# A helical minibinder for cyclic pyranopterin monophosphate synthase

The target is bacterial cyclic pyranopterin monophosphate synthase, an enzyme of molybdenum cofactor biosynthesis: MARKSSAKQPAAEKPAAKLSHLGAGGEARMVDVSGKDTTERVAVAEGHIVMQTETLDIVLNGNAVKGDVLGAARIAGIMAAKRTHQLIPLCHPLPITKVAIDIEPDHRLPGFVVQATVKVTGQTGVEMEALTAASVACLTIYDMVKAVEKGMRIEGIRLLEKTGGKSGTYRAEGHEPNEKSSKG

The starting binder has 67 residues: MSEEEEDERFLRELDEIMERLKQLKEDVEQFVKDPSPDAERVREAFIRQFQSILEDLIELLQRRMRR

The two are predicted to dock like this:
């Protein structure tokens, strides 16, 4: 009654030779798609960092502290987007044309809403880059503010939008496309 | 509960998350070699898995940073 599939995928059988020559077939497809279907692809991801109202006020009212926190979080998110390909091979190094990290206070949370917008002109979307950027920006805010409040929570990491490409547009429920990014 | 024991637990939990990322990476590499007719659905599933891994990593890092 063994319903196991073949015991072991014989990756050792032809891993090196097929991997090398797969590049020829895969390379031809990649070149073909990039040459004909070069579109602007956009992904937006979001994250929230929740803190006490008192902590939010401290960050917002401390000019030097606010500048350091938001600036560092923006830089970290941008770098993370550009380095995502080092973590996930699906993301070959892409010619990312824009990374924007928008950090806005939200007194209802309370805390900050972080949105990462990543654009590429090419054949592959940048969803993972946007998710990574939002996540790292949130972590940077946490790290810089934790001396004031260790109990902050990062939550709501999710993809809000993707546009471009053959598969069409995705938008998370409730997200409105506020950024007019059709101008490359 | 000593800091050493907390460090070891953190590293074990981090290793588990990194193993999930490694498995996702290997699954993606296999997909690139043998794309399916449902390539967009498969790519969306990979993105969902990556999002879940990020959420768990963030939770782990926040618990560590609270200490």
């Amino acid at each position: 009654m063994a319903r196991k599939s073949s015991a072991k995928q014989p990756a050792a059988e032809k891993p090196a030779a097929k991997l090398s020559h797969l590049g020829a077939g895969g390379e031809a497809r990649m070149v073909d798609v990039s040459g004909k279907d070069t579109t602007e692809r956009v992904a937006v991801a979001e994250g929230h960092i929740v803190m006490q109202t008192e902590t939010l006020d401290i960050v917002l009212n401390g000019n030097a502290v606010k500048g350091d926190v938001l600036g560092a979080a923006r830089i970290a998110g941008i770098m993370a987007a550009k380095r995502t390909h080092q973590l996930i091979p699906l993301c070959h190094p892409l010619p990312i044309t824009k990374v924007a990290i928008d950090i806005e206070p939200d007194h209802r949370l309370p805390g900050f809403v972080v949105q990462a917008t990543v654009k590429v002109t090419g054949q592959t979307g940048v969803e993972m880059e946007a998710l990574t950027a939002a996540s790292v920006a949130c972590l940077t805010i946490y790290d810089m503010v934790k001396a004031v409040e260790k109990g902050m929570r990062i939550e709501g990491i999710r993809l809000l939008e993707k546009t471009g490409g053959k598969s069409g547009t995705y938008r998370a429920e409730g997200h409105e496309p506020n950024e007019k990014s059709s101008k490359g | 509960m000593s800091e050493e024991e907390e460090d070891e637990r953190f590293l074990r939990e981090l290793d588990e998350i990194m193993e999930r990322l490694k498995q996702l990476k290997e699954d993606v590499e296999q997909f690139v070699k043998d794309p399916s007719p449902d390539a967009e659905r498969v790519r969306e599933a990979f993105i969902r898995q990556f999002q879940s891994i990020l959420e768990d990593l963030i939770e782990l890092l926040q618990r560590r940073m609270r200490r």

The site combines a helical surface of the target, running from Glu127 to Lys146, with loops around Ile88 and Lys150 and strand residues including Ile154 and Leu159. The binder has two helices and initially no well-defined placement on the target. All structures and binding changes described here are computational predictions, not experimental observations. Each mutant is compared with the parent, the best design up to that point.

## 1. E44D, E55V and M65W

These substitutions in the binder's second helix are computed to be unfavorable. They shorten one acid, replace another with a branched hydrocarbon and add a bulky indole. Neither parent nor mutant docks convincingly, so contacts cannot explain the difference. The parent stays.

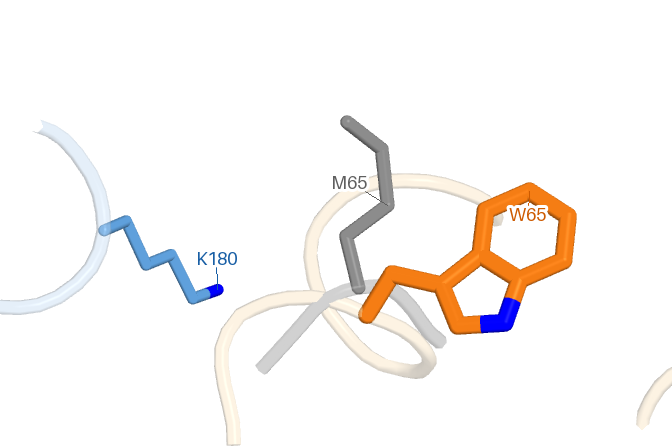
M65W near target Lys180, with the old binder laid onto the new pose, the old side chain in gray, the new in orange and the target in blue. The close-ups each come from a single predicted structure, whose polar contacts are dashed; the text follows the consensus of the predictions, so the two can differ.

## 2. P35E and R67H

The modelled interaction is essentially unchanged by P35E and R67H. Both lie in binder loops, one between the helices and one at the C-terminus. The binding mode remains undefined, and neither is kept.

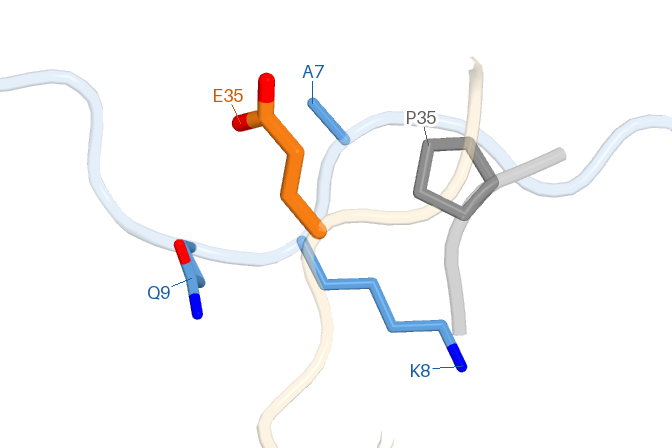
P35E near target Ala7, Lys8 and Gln9, with the old binder laid onto the new pose.

## 3. R43H and F46L

R43H with F46L is predicted to be harmless but no help. Shrinking these two side chains of the second helix still yields no reliable placement, and the starting design remains the parent.

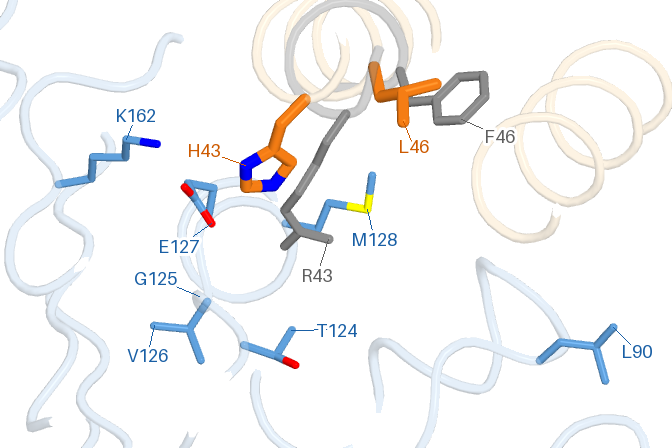
R43H and F46L with target residues including Thr124, Glu127 and Met128.

## 4. F50Y and E55Q

Together, F50Y and E55Q are predicted to stabilize the complex. A defined interface now appears along the second helix. Binder Tyr50 lies against target Ile88, Met128 and Leu131 and hydrogen-bonds to Thr132, while binder Gln55 hydrogen-bonds to the backbone of target Ile157.

Tyrosine suits a nonpolar patch containing a polar partner, and glutamine, unlike charged glutamate, can donate a hydrogen bond. Either may help fix the helix in place. Both are carried forward.

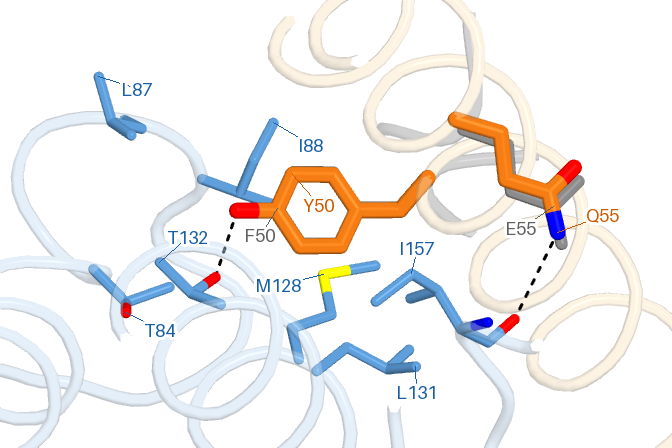
F50Y and E55Q with target Ile88, Met128, Leu131, Thr132 and Ile157.

## 5. Q51E, L61A and R66K

With Q51E, L61A and R66K, the modelled interaction gets weaker. In the parent, Gln51 rests on target Leu131, Ile157 and Arg158 and hydrogen-bonds to the Leu159 backbone. Binder Leu61 covers target Leu139, and binder Arg66 only grazes the region around target Lys150.

The mutant has no dependable pose. Burying a charge at position 51 or removing hydrocarbon at 61 could each be responsible. The parent is retained.

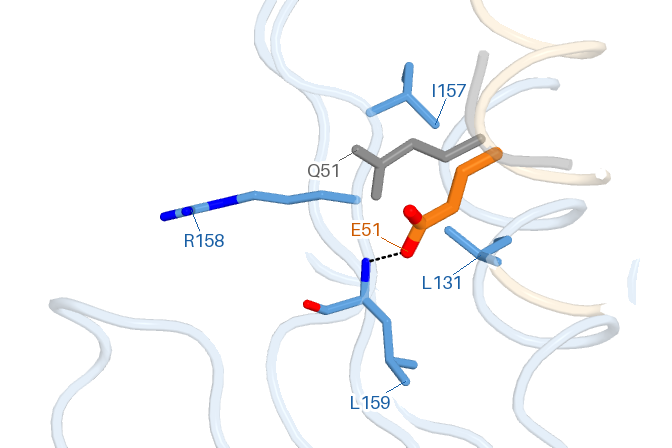
Q51E with target Leu131, Ile157, Arg158 and Leu159.

## 6. K25R and F46Q

The pair K25R and F46Q is computed to be favorable. In the first helix, Arg25 leans on target Pro89 as lysine did. In the second, Gln46 brushes target Met128 as lightly as phenylalanine did. These similar contacts leave the gain unexplained. The mutant becomes the parent.

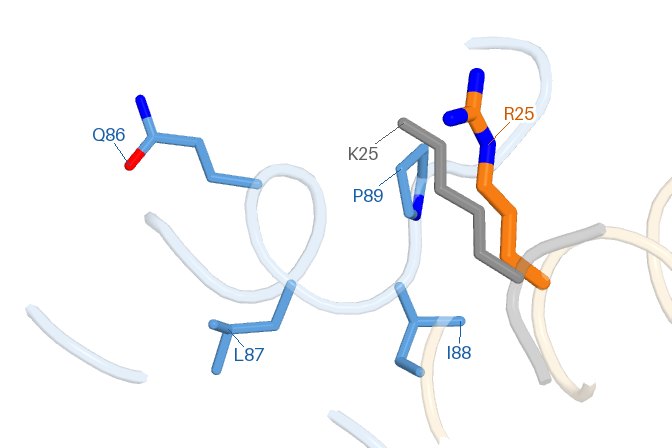
K25R beside target Gln86, Leu87, Ile88 and Pro89.

## 7. L21N, Q55S and R66Q

This combination is predicted to destabilize the complex severely. The parent's Leu21 sits against target Ile88, and its Gln55 reaches the backbone of target Ile157. Asparagine is a poor match for a hydrocarbon neighbor, and serine may be too short to bridge the gap.

R66Q removes a positive charge close to target Arg153, but any relief is evidently insufficient, since the mutant no longer docks reliably. All three are dropped.

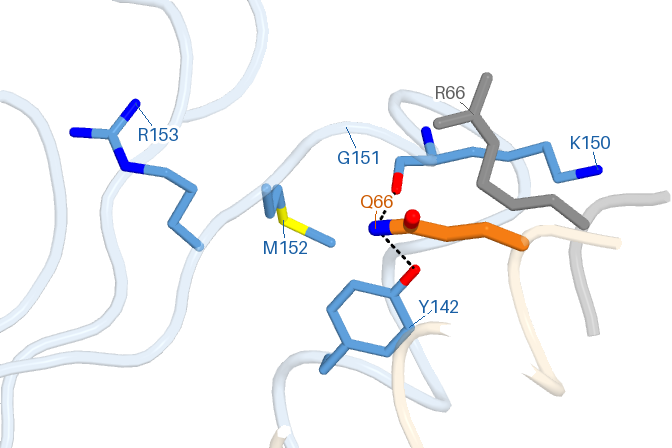
R66Q with target Tyr142 and Lys150 through Arg153.

## 8. V28F and Y50H

V28F and Y50H together are computed to be strongly unfavorable. Binder Val28 only skims target Leu90 in the parent, whereas Tyr50 is lodged among target Ile88, Met128, Leu131 and Thr132. The mutant has no settled placement. The smaller, more polar histidine probably fills this patch poorly, although crowding by Phe28 may also contribute. The parent stands.

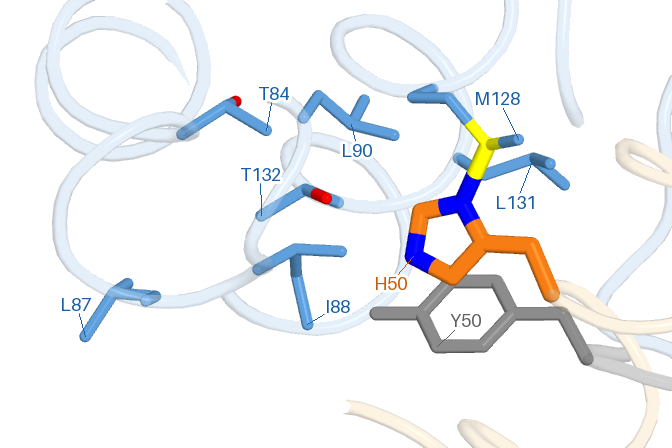
Y50H with target residues including Ile88, Met128, Leu131 and Thr132.

## 9. E29A, V32F and I47V

The modelled interaction gets stronger with E29A, V32F and I47V. Near the end of the first helix, Val32 had scarcely reached target Cys91, whereas Phe32 spreads across Cys91, His92 and Thr124. Binder position 29 trades a glancing contact with target Pro89 for one with Cys91, and binder Val47 keeps isoleucine's contact with target Glu127.

The ring's added surface is the likeliest cause, though it is not tested alone. All three pass to the new parent.

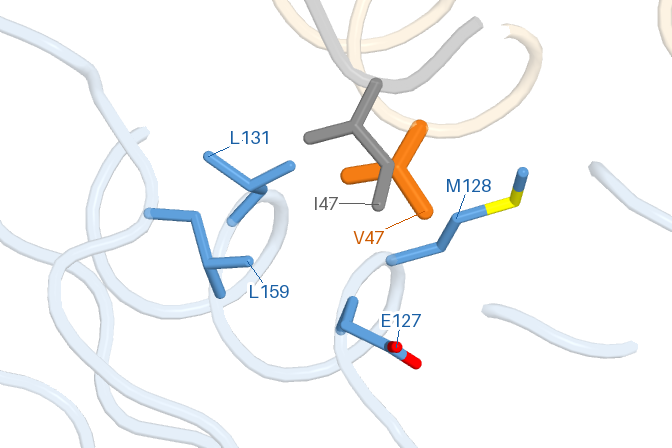
I47V with target Glu127, Met128, Leu131 and Leu159.

## 10. R25V and Q62I

R25V with Q62I is predicted to be harmful. Binder Val25 still meets target Ile88 and Pro89, but lacks arginine's packing and backbone hydrogen bond at Leu87. Binder Ile62 preserves contact with target Tyr142 and Ile154 while losing glutamine's bond to the Met152 backbone.

Binder Phe32 and Arg66 gain contacts with target Leu90 and Lys150, respectively, without making up the difference. Shorter reach at 25 or branched bulk at 62 may be the cost. Neither substitution is kept.

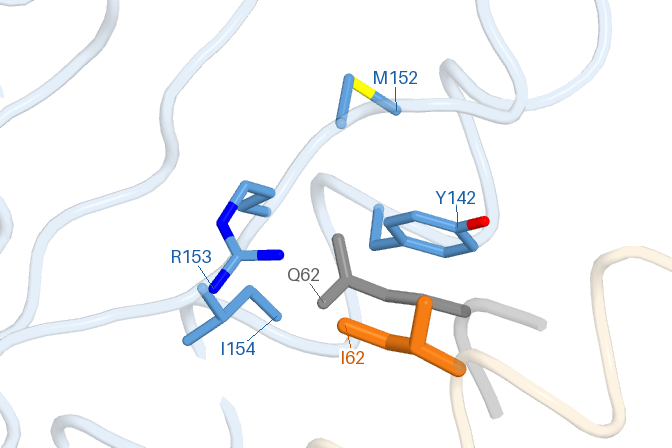
Q62I with target Tyr142, Met152, Arg153 and Ile154.

## 11. R25K, F32V and Y50F

Restoring these three starting residues is computed to be unfavorable. The binder shifts. Its Lys25 packs like arginine but makes no hydrogen bond to the target's Leu87 backbone, and its Val32 loses the ring's hold on target Cys91, His92 and Thr124. Binder Phe50 retains its nonpolar neighbors but has no hydroxyl for target Thr132.

Each reversal removes an interaction, so their shares cannot be separated. The parent is unchanged.

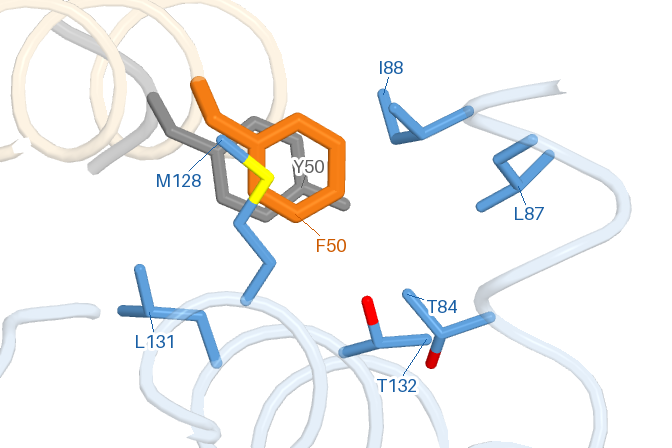
Y50F with target residues including Ile88, Met128, Leu131 and Thr132.

## 12. R43W and E44L

These adjacent substitutions early in the second helix are predicted to be helpful. Binder Arg43 had formed a salt bridge with target Glu127 and a hydrogen bond to the Gly125 backbone. Trp43 instead hydrogen-bonds to Glu127 and packs against both Glu127 and Met128. Binder Leu44 reaches target Tyr170, where glutamate had no lasting contact.

Binder Val47 also gains contact with target Met128, and the backbone of binder Arg67 bonds to target Lys150. Broader nonpolar packing apparently outweighs the lost ion pair. Both substitutions are adopted.

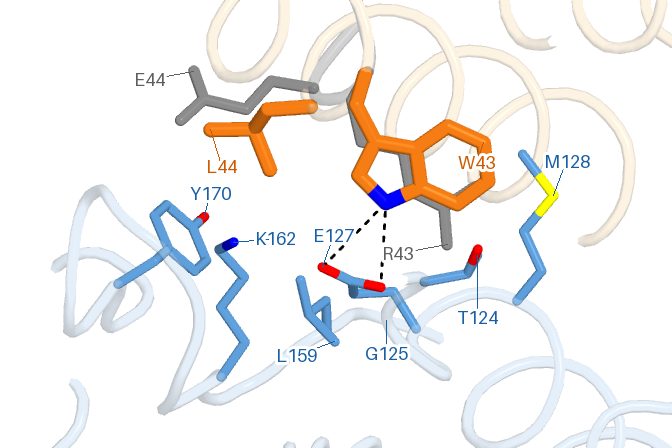
R43W and E44L with target residues including Gly125, Glu127, Met128 and Tyr170.

## 13. I58V and Q62A

I58V and Q62A are predicted to stabilize the complex. Binder Val58 keeps target Leu139, Ile154 and Ile157 as neighbors but gives up Ser135. Binder Gln62 had packed against target Arg153 and Ile154 and bonded to the latter's backbone. Ala62 lies against target Tyr142 instead, hydrogen-bonding to it through the binder's own backbone. Binder Arg67 loses its bond to target Lys150.

Smaller side chains may let this end of the helix seat better, which would also fit the result with Ile62. This mutant is the new parent.

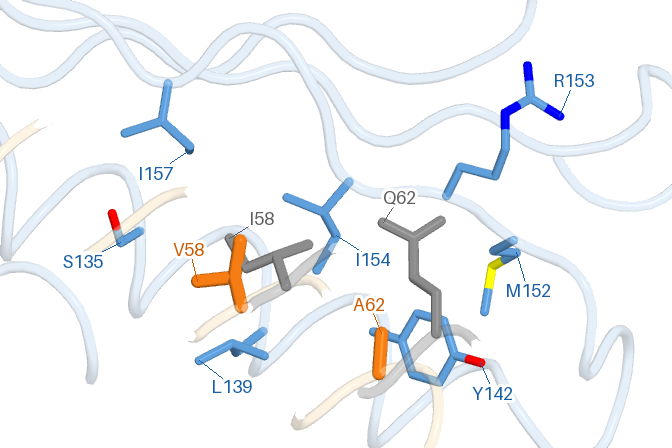
I58V and Q62A with target residues including Leu139, Tyr142, Ile154 and Ile157.

## 14. Q30L and R48Y

The modelled interaction gets much weaker with Q30L and R48Y. In the parent, Gln30 of the first helix has no persistent target contact, and Arg48 of the second only brushes target Tyr170. Such slight contacts do not explain why the mutant loses its defined pose. Both are discarded.

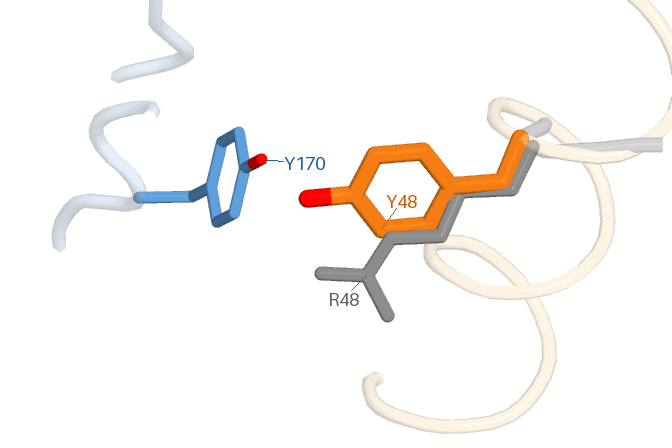
R48Y near target Tyr170, with the mutant laid onto the parent's pose.

## 15. L24K, D38E and L61M

This set is predicted to be very harmful. Binder Leu24 lightly touches target Ile88 and Met128, whereas Lys24 makes no stable contact. Loop position 38 stays clear of the target, and binder Met61 meets target Leu139 as leucine did.

The binder shifts, however, and its Val47 leaves target Met128. A charge at the edge of the nonpolar patch is a plausible cause, though unproven. The parent is kept.

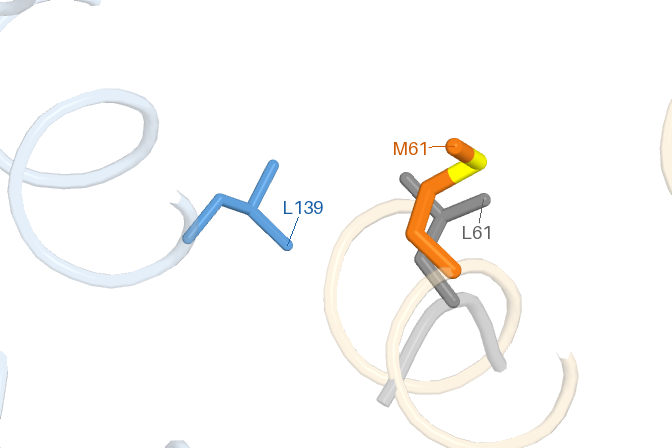
L61M beside target Leu139.

## 16. P35A and E59N

P35A and E59N are computed to be about neutral. Binder loop position 35 has no steady target contact with either residue, and position 59 only skims target Ile154. Binder Met65 gains packing with target Leu139 and Lys146, while binder Glu40 loses its salt bridge to target Lys162, changes that may offset each other. Neither substitution is retained.

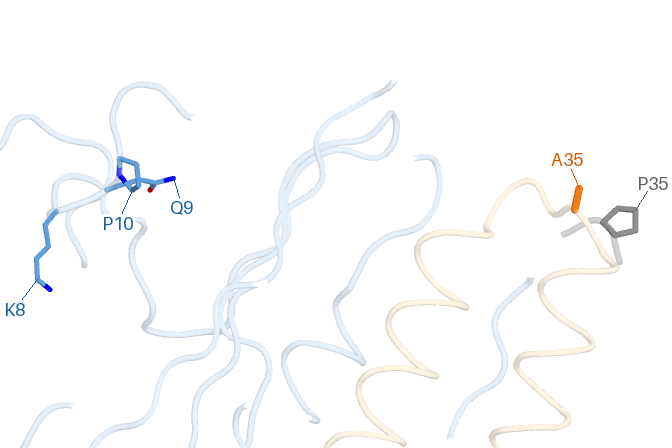
P35A near target Lys8, Gln9 and Pro10.

## The resulting design

Mutant 13 is the best overall, with a confidently modelled interface and much better predicted binding than the start. It carries K25R, E29A, V32F, R43W, E44L, F46Q, I47V, F50Y, E55Q, I58V and Q62A.

Its sequence is: MSEEEEDERFLRELDEIMERLKQLREDVAQFFKDPSPDAERVWLAQVRQYQSILQDLVELLARRMRR

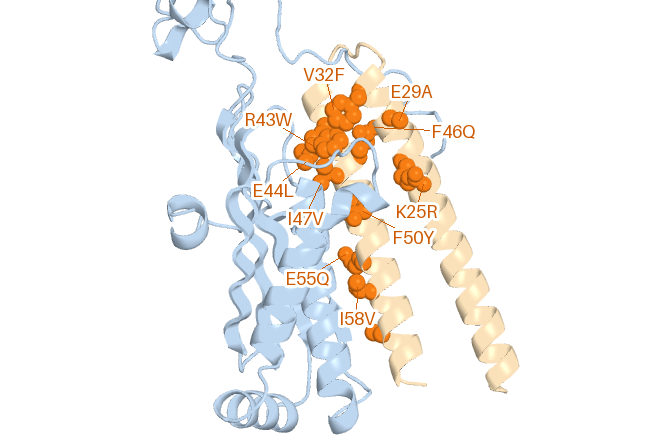
The final complex, with the target in pale blue, the binder in pale orange and side chains that differ from the start as orange spheres.

## What the predictions favor

The second helix carries most of the interface. At its center, the predictions favor Tyr50, with its ring on target Ile88, Met128 and Leu131 and its hydroxyl available to Thr132. Neutral glutamines at binder positions 51 and 55 suit the target's Ile157 to Leu159 stretch. Early in this helix, Trp43 and Val47 cover target Glu127 and Met128, Leu44 meets Tyr170, and Glu40 pairs with Lys162.

Farther along, binder Leu54, Val58 and Leu61 supply aliphatic surface for the target patch formed by Leu131, Leu139, Ile154 and Ile157, and a small residue at 62 fits against target Tyr142. The first helix adds a long arginine at 25 and an aromatic ring at 32 along the target loop from Ile88 to Leu90.

Changes to avoid include polar or charged replacements for binder Leu21 and Leu24, an acid at 51, loss of the tyrosine at 50, and short side chains at 25, 55 or 61. Q30L with R48Y also fares badly despite lying outside the main contacts. Because every substitution was made alongside others, these preferences for single positions remain inferences.